How can a binder grip a largely helical surface where greasy side chains sit among glutamates and other polar groups? It must cover the hydrocarbon while leaving the polar atoms access to water or a hydrogen-bond partner. That is the problem a nanobody faces at this site on an Fe2OG dioxygenase domain-containing protein from Alcanivoracaceae.

Target sequence: MHENADLVGGVGGGHLDGLIESLVRQGFAVSPGFAPLSLVRALRKEAMERDQLGEFRLAGIGRRQDHQKDTRVRSDRTCWLKSETLAQCQWLEHMEALRLAVNQSLYMGLFELESHFAIYGPGDYYQRHLDAFNGNNGRLLSVVLYLNEGWQSEWGGRLRIWPEPDATSVATEVEPVAGTLVAFLSEKIPHEVLAATQERYSIAGWFRCNNTTADWLDPPR

Starting nanobody: QVQLVETGGGLVQAGGSLRLSCAASGNTLNRYTVGWFRQAPGKQRELVAAIFGESLTYYADSVKGRFTISRDNTKGSVYLQMNSLKPEDTAVYYCAAAPLLFVDFEDAYWGRGTQVTVSS

Predicted starting complex, target first:
């Protein structure tokens, strides 16, 4: 069956093909304008409201018995996303489309997504790391959606990406500009969040393989 | 082109139940995000529930726990089961269908609506 243009409007077909091509070529993809600004604004508003309500927690590192909080490694705060609001459901729908496309094209076995809002206050950072190693948490593909309209380059806050675990040279840096989606292979692509002088909002998510449970993360639930 | 037909509205006593149905004429809703909206006299139209893909659902706070949206993929139809109805649920209920990944129902296909009246 063939779908017409009305069925794949917005973020559909062409955007996902380019994203998948980049994942194959280099292990990561940067997709400006991935999410429409109306969705970005709704998600940003929710993050701000939940922060005002005290629902954000200092982010930790590791999982299960290895989970700990260490601000020398990361100093952002996070709040788990569920399917409680229209905007959250729309985010999840975009991610389900991505999951299906990646599985169809790359046979990655992406099973379920866990995601959270993340806020980096002025001076907050996350030092160079991999999101998974040696299958330790079942994460296969990492995604980040940026929620910052009008971001100025002099504020900092770039995502630094290396092409492989042992690389000494940066492959690229990404500005945290509203609507940009970054996707990368969780075990292969080291990355770092540089400090900014302004608050920096994002959604981070991880697609896991079928035999992995998300029985703890920041915050655990 | 998609033409939507709502059925299942009517008059019911408070505490009762109704099941609304939305079907596409000559097509299936399986590949659409489908939302149920309602508009009471003098009020703005509001989203009540939506279903994204096969099983992801959204409910407005005013109806959580009382209303359930679902699909029948064999018939290509979408339903809104409304339980524990209250007089404030009285409204014209509309089905809207938008392509997957479409975040704005303004350009959705809309049905003509079905009246739901809940008497006290």
């Amino acid at each position: 069956m063939h779908e017409n243009a009305d069925l794949v409007g917005g973020v559909g077909g062409g955007h996902l093909d380019g994203l998948i091509e980049s994942l194959v070529r280099q292990g990561f993809a940067v997709s400006p304008g991935f999410a429409p600004l109306s969705l970005v604004r709704a998600l940003r508003k929710e993050a701000m409201e939940r922060d005002q309500l005290g629902e954000f927690r200092l982010a930790g590192i590791g999982r299960r018995q290895d989970h700990q909080k260490d601000t020398r490694v990361r100093s952002d705060r996070t709040c788990w996303l569920k399917s409680e609001t229209l905007a959250q459901c729309q985010w999840l729908e975009h991610m389900e489309a991505l999951r299906l496309a990646v599985n169809q094209s790359l046979y990655m076995g992406l099973f379920e997504l866990e995601s959270h809002f993340a806020i980096y206050g002025p001076g907050d950072y996350y030092q160079r790391h991999l999101d998974a190693f040696n299958g330790n948490n079942g994460r296969l593909l990492s995604v980040v959606l940026y929620l910052n309209e009008g971001w100025q380059s002099e504020w900092g806050g770039r995502l630094r990406i290396w092409p492989e675990p042992d690389a000494t040279s940066v492959a690229t840096e990404v500005e945290p500009v509203a609507g940009t989606l970054v996707a990368f292979l969780s075990e292969k692509i080291p990355h770092e969040v540089l400090a900014a002088t302004q608050e920096r909002y994002s959604i981070a998510g991880w697609f896991r393989c079928n035999n992995t449970t998300a029985d703890w993360l920041d915050p655990p639930r | 082109q998609v033409q939507l037909v709502e059925t299942g509205g009517g008059l019911v006593q408070a505490g009762g139940s109704l099941r609304l149905s939305c079907a596409a004429s000559g097509n299936t809703l399986n590949r659409y995000t489908v939302g149920w909206f309602r508009q009471a006299p003098g009020k703005q139209r509001e989203l009540v529930a939506a279903i994204f893909g096969e099983s992801l659902t959204y409910y407005a706070d005013s109806v959580k726990g009382r209303f359930t949206i679902s699909r029948d993929n064999t018939k290509g139809s979408v339903y809104l089961q409304m339980n524990s109805l209250k007089p404030e649920d009285t409204a014209v209920y509309y089905c809207a269908a938008a392509p997957l990944l479409f975040v704005d129902f303004e350009d959705a296909y809309w049905g003509r609506g079905t009246q739901v009246t809940v008497s006290s």

Every structure and binding outcome here is a prediction, with no experimental measurement behind it. Numbering runs sequentially along each chain and follows no antibody scheme. Mutations are always in the binder, and each mutant is compared with the template, the best design so far.

At the start, the binder's CDR2 loop lays Phe52, Leu56 and Tyr58 against the target between Thr85 and Glu93, and framework Leu47 meets target Leu86. CDR1 contributes Thr33, and CDR3 contributes Leu101 and Val103.

Q: What would you expect if Arg31Ile, Thr33Asn and Phe105Trp were applied to the binder?

A: Expect weaker binding. In the template, Thr33 hydrogen-bonds to target Glu93, Arg31 in CDR1 grazes target Leu7, and Phe105 in CDR3 has no lasting contact. The mutant cannot be placed reliably on the target, and no single mutation can be blamed. The starting design remains the template.

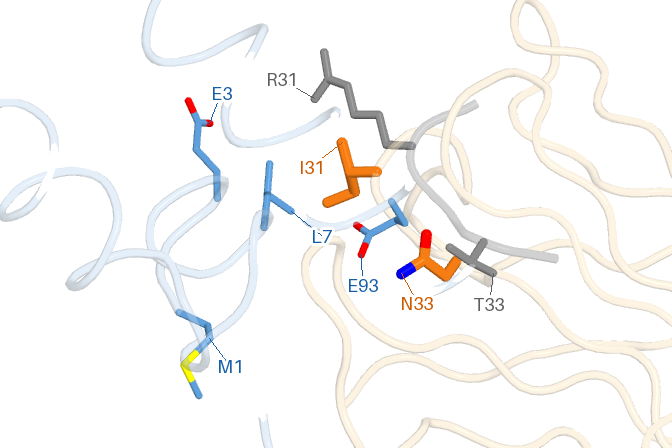
Arg31Ile and Thr33Asn are shown with old side chains in gray, new ones in orange, and target Met1, Glu3, Leu7 and Glu93 in blue. Dashes in these pictures mark polar contacts in a single prediction; the description keeps to bonds found in a majority of the models.

Q: How does the mutant with Ser55Arg, Leu56Ile, Phe105Trp and Asp107Ser bind compared with the template?

A: It is predicted to bind more tightly. Ile56 keeps leucine's packing against target Cys89 and Leu92 and adds Glu93. Position 55, previously free of the target, now brings a positive charge near target Arg99, a possible repulsion. Trp105 brushes target Leu86, while position 107 stays out of contact.

The binder also shifts: its Leu101 backbone gains a hydrogen bond to target His94, and its Phe102 replaces Val103 against target Pro36. The gain may reflect this overall fit, and all four mutations enter the template.

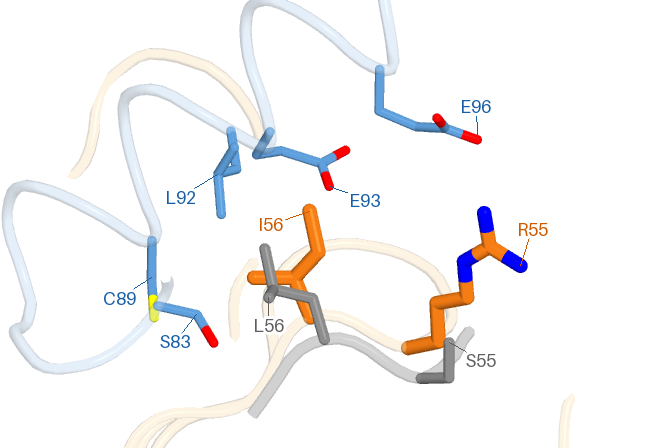
Leu56Ile and Ser55Arg are shown with target Ser83, Cys89, Leu92, Glu93 and Glu96.

Q: Does Phe52Lys improve binding to the target?

A: No, predicted binding is far worse. The Phe52 ring rests on target Leu86, Cys89, Gln90 and Glu93, whereas the mutant finds no convincing placement. Lysine could in principle pair with the glutamate, but it probably loses the ring's broad packing and puts a charge in a partly greasy spot. Phe52 stays.

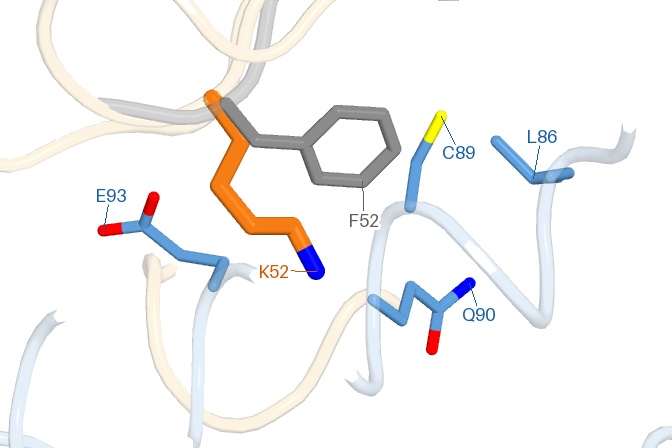
Phe52Lys is laid onto the template's pose beside target Leu86, Cys89, Gln90 and Glu93.

Q: What would you expect from Tyr58Met?

A: Expect much weaker binding. Tyr58 covers target Thr85 and Leu86, and with methionine no dependable complex emerges. Hydrophobicity alone seems insufficient, perhaps because a flexible chain cannot replace a flat, rigid ring. The template is unchanged.

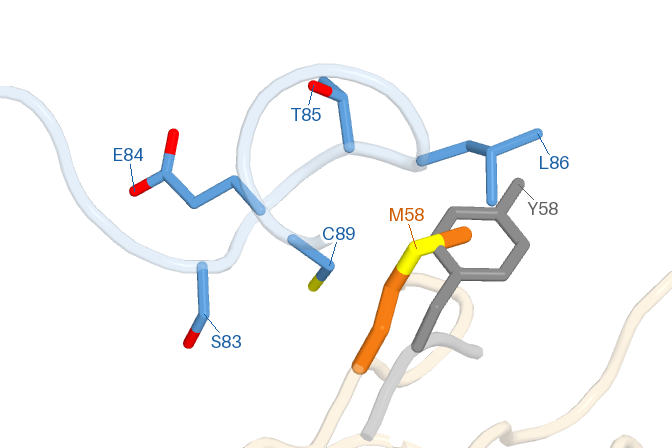
Tyr58Met is shown with target Ser83, Glu84, Thr85, Leu86 and Cys89.

Q: How does the mutant carrying Arg55Lys, Thr57Ser, Tyr58Asp and Leu101Tyr compare with the template?

A: It is predicted to bind far more weakly. Its contacts are uncertain, so the clues lie in what it replaces. Lys55 conserves the charge that lies near target Arg99, and Ser57 trims a residue that only skims target Ser83 and Cys89. The likelier culprits are Asp58, which trades a ring for a charge, and Tyr101, which enlarges a leucine fitted against target Glu93, His94 and Ala97. None is kept.

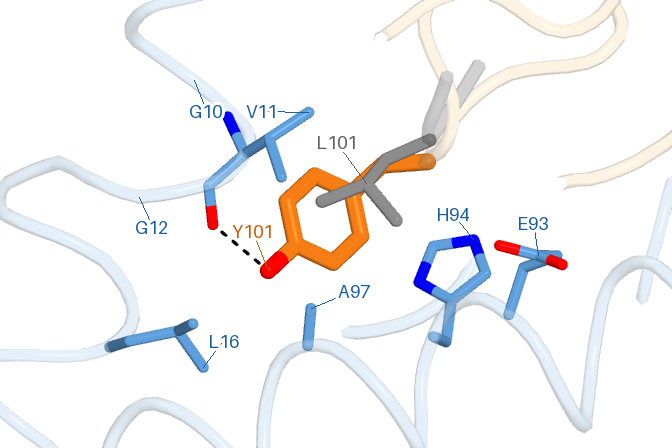
Leu101Tyr is shown with target residues including Val11, Glu93, His94 and Ala97.

Q: Do Thr33Asn, Tyr58Phe and Phe102Ser together improve binding?

A: Yes, predicted binding improves. Thr33 has no stable contact in this template, and Asn33 restores a hydrogen bond to target Glu93. Phe58 still covers target Thr85 and Leu86, suggesting that the hydroxyl is dispensable. Ser102 gives up target Pro36 and lightly touches Gln90 and Glu93.

Binder Val103 returns to target Pro36 and regains a backbone hydrogen bond to Gln90. The binder's Leu101 backbone switches from target His94 to Glu93, while its Leu100 loses packing on that glutamate. All three mutations are carried forward. Thr33Asn also appears in the first mutant, so a group's outcome is no verdict on each member.

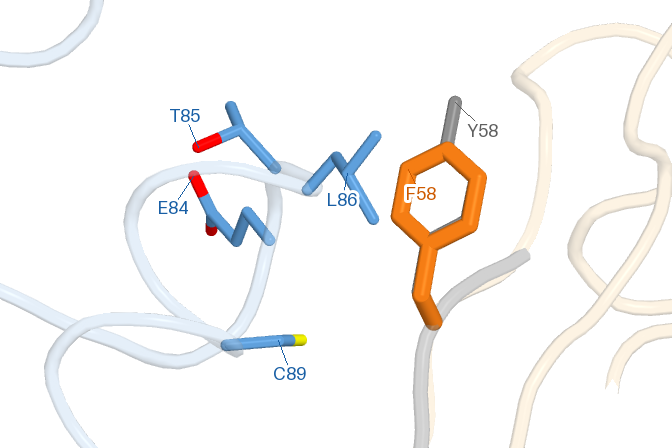
Tyr58Phe is shown with target Glu84, Thr85, Leu86 and Cys89.

Q: What would you expect if Ile56Val, Leu101Ala and Val103Asn were combined?

A: Expect a large loss of binding. In the template, Ile56 lies against target Cys89, Leu92 and Glu93, Leu101 against target Glu93 and His94, and Val103 against target Pro36. Shortening two and making the third polar probably removes too much nonpolar contact, and no clear bound arrangement remains. The template stands.

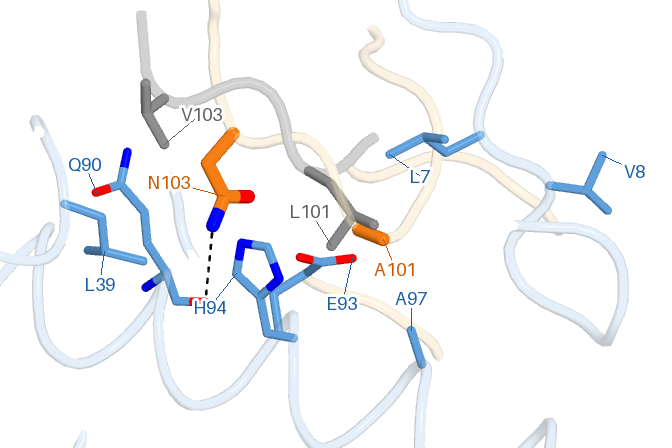
Leu101Ala and Val103Asn are shown with target residues including Leu39, Gln90, Glu93, His94 and Ala97.

Q: How does the Ser102Gly mutant bind compared with the template?

A: It is predicted to bind much more weakly. Serine's faint contacts with target Gln90 and Glu93 disappear, the binder shifts, and its Phe58 picks up target Cys89. These changes do not explain so large a loss, though glycine's backbone freedom may loosen CDR3 between Leu101 and Val103. Ser102 stays.

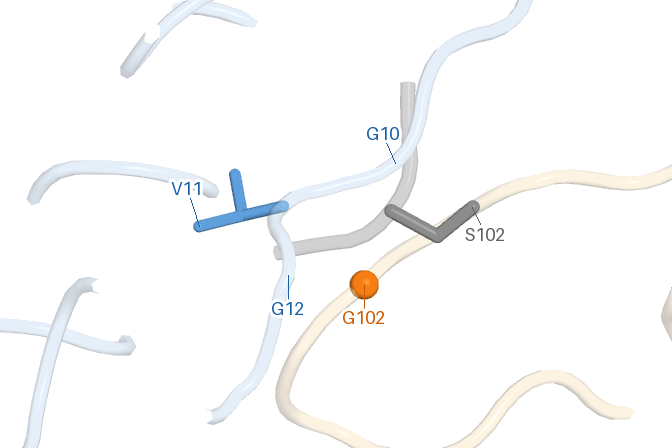
Ser102Gly is shown with the old binder laid onto the new pose, near target Gly10, Val11 and Gly12.

Q: Does Phe58Val improve binding?

A: No, it makes predicted binding far worse. Phe58 lies across target Thr85 and Leu86, while the valine mutant has no trustworthy pose. Short, branched valine probably cannot span that patch. Together with the methionine result, this points to a need for an aromatic ring, and Phe58 is retained.

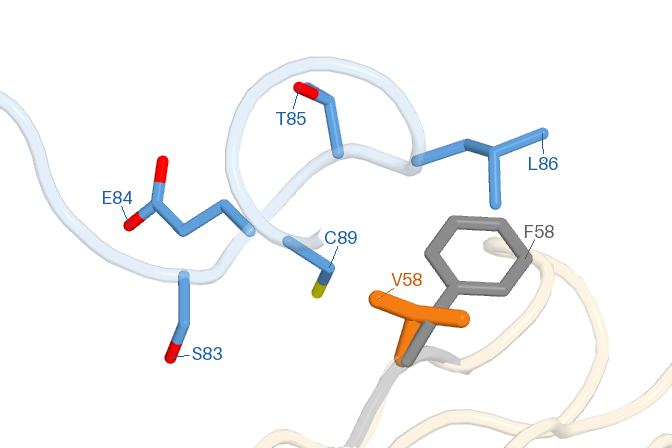
Phe58Val is laid onto the template's pose beside target Ser83, Glu84, Thr85, Leu86 and Cys89.

Q: What would you expect from Ala98Leu?

A: Expect stronger binding. Neither residue at this CDR3 position makes steady contact with the target. Elsewhere, Ile56 loses its packing on target Glu93, and Val103 loses its backbone hydrogen bond to target Gln90. The contacts therefore do not account for the gain, though leucine may brace the loop from within. Leu98 joins the template.

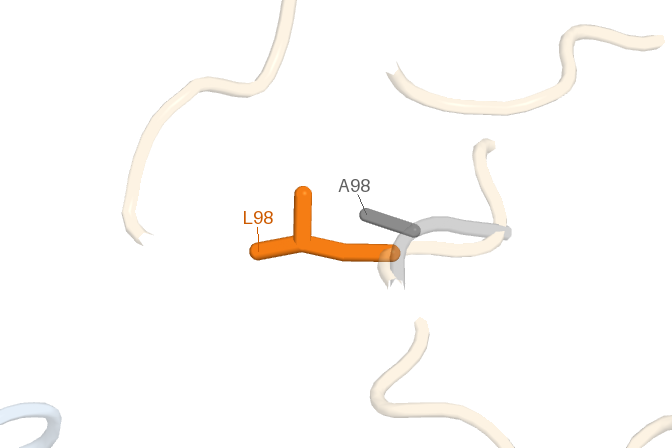
Ala98Leu is shown with no target residue near enough to draw.

Q: How does the mutant with Asn33His, Phe52Gln, Phe58Leu and Leu101Tyr compare with the template?

A: Its predicted binding is far weaker. It replaces the asparagine bonded to target Glu93, removes both rings around target Leu86, and enlarges the side chain beside target His94 and Ala97. No reliable complex results. Losing the rings is a plausible cause given the single mutants, but these four effects cannot be separated. All are discarded.

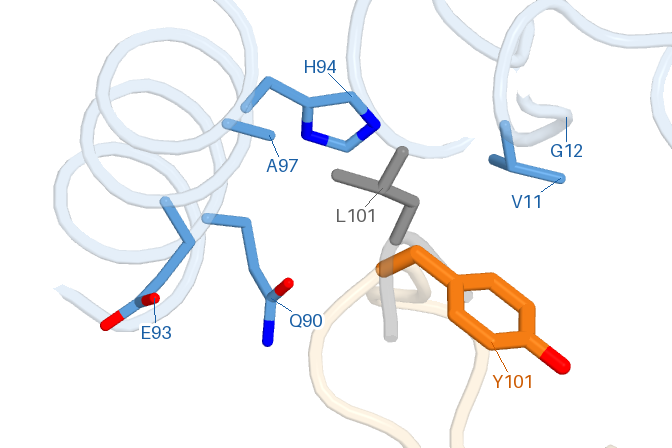
Leu101Tyr is shown with target Val11, Gly12, Gln90, Glu93, His94 and Ala97.

Q: Does Thr57Tyr improve binding?

A: No, it makes predicted binding worse. Like threonine, tyrosine at this CDR2 position only grazes target Ser83 and Cys89, so the ring adds little. Binder Ile56 and Leu101 even gain packing, on target Glu93 and Val11 respectively, leaving the loss unexplained. Thr57 stays.

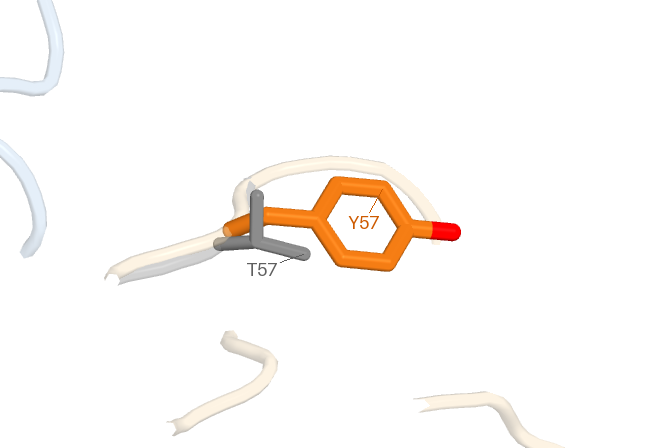
Thr57Tyr is shown without any target residue in the view.

Q: What would you expect if Arg55Glu, Leu100Asn and Leu101Arg were applied?

A: Expect much weaker binding. In this template, Arg55 forms a salt bridge with target Glu96 while remaining near target Arg99, so reversing its charge may exchange one repulsion for another. Leu100 only brushes target Glu93, but Leu101 nestles against target Glu93, His94 and Ala97, where arginine could be costly to bury. The mutant's placement is unresolved, and the template is kept.

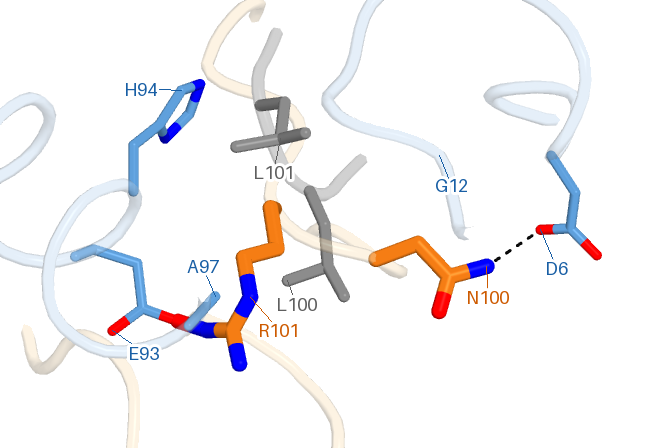
Leu101Arg and Leu100Asn are shown with target Asp6, Gly12, Glu93, His94 and Ala97.

Q: How does the mutant with Asn33Ala, Ile56Phe, Leu100Phe and Leu101Ser compare with the template?

A: It is predicted to bind far more weakly. Ala33 cannot make the side-chain hydrogen bond to target Glu93, and Ser101 lacks most of leucine's packing surface. Phe56 may crowd target Cys89 and Leu92, while Phe100 adds bulk at a marginal contact. Without a dependable pose these remain inferences, and none of the mutations is adopted.

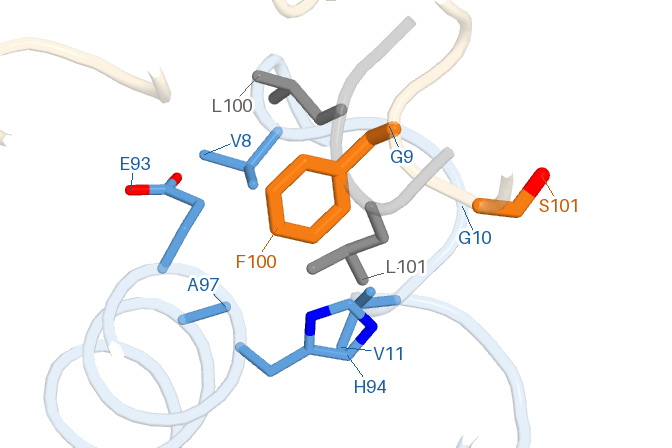
Leu101Ser and Leu100Phe are shown with target residues including Val11, Glu93, His94 and Ala97.

The best design carries Thr33Asn, Ser55Arg, Leu56Ile, Tyr58Phe, Ala98Leu, Phe102Ser, Phe105Trp and Asp107Ser. Its interface is modelled confidently, and it is predicted to bind far better than the starting nanobody.

Final sequence: QVQLVETGGGLVQAGGSLRLSCAASGNTLNRYNVGWFRQAPGKQRELVAAIFGERITFYADSVKGRFTISRDNTKGSVYLQMNSLKPEDTAVYYCAALPLLSVDWESAYWGRGTQVTVSS

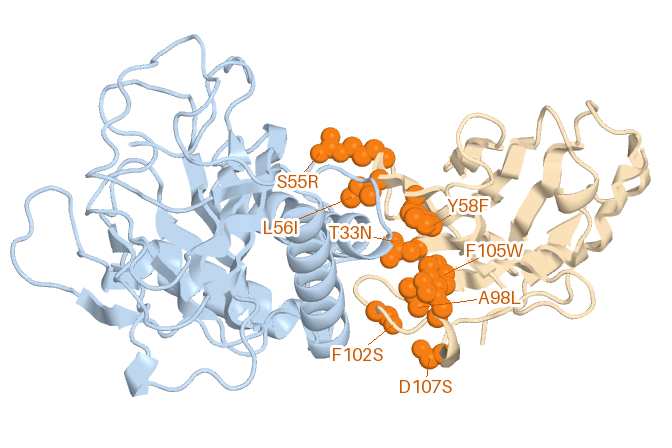
The final complex is shown with the target in pale blue, the binder in pale orange, and side chains that differ from the start as orange spheres.

The predictions favor aromatic rings at binder positions 52 and 58, around target Leu86, with phenylalanine serving at both. Aliphatic side chains complete the packing: binder Leu47 on target Leu86, Ile56 on target Cys89 and Leu92, Leu101 on target Glu93, His94 and Ala97, and Val103 on target Pro36, Leu39 and Gln90. The favored design also gives the glutamates partners, with Asn33 and the Leu101 backbone hydrogen-bonding to target Glu93, and Arg55 pairing with target Glu96. In CDR3, leucine is preferred to alanine at 98 and serine to glycine at 102, despite little or no direct contact.

The predictions argue against losing either ring, placing tyrosine at 57 or placing glycine at 102. They also disfavor small, polar, charged or aromatic replacements for Leu101, although that evidence comes only from combined mutations.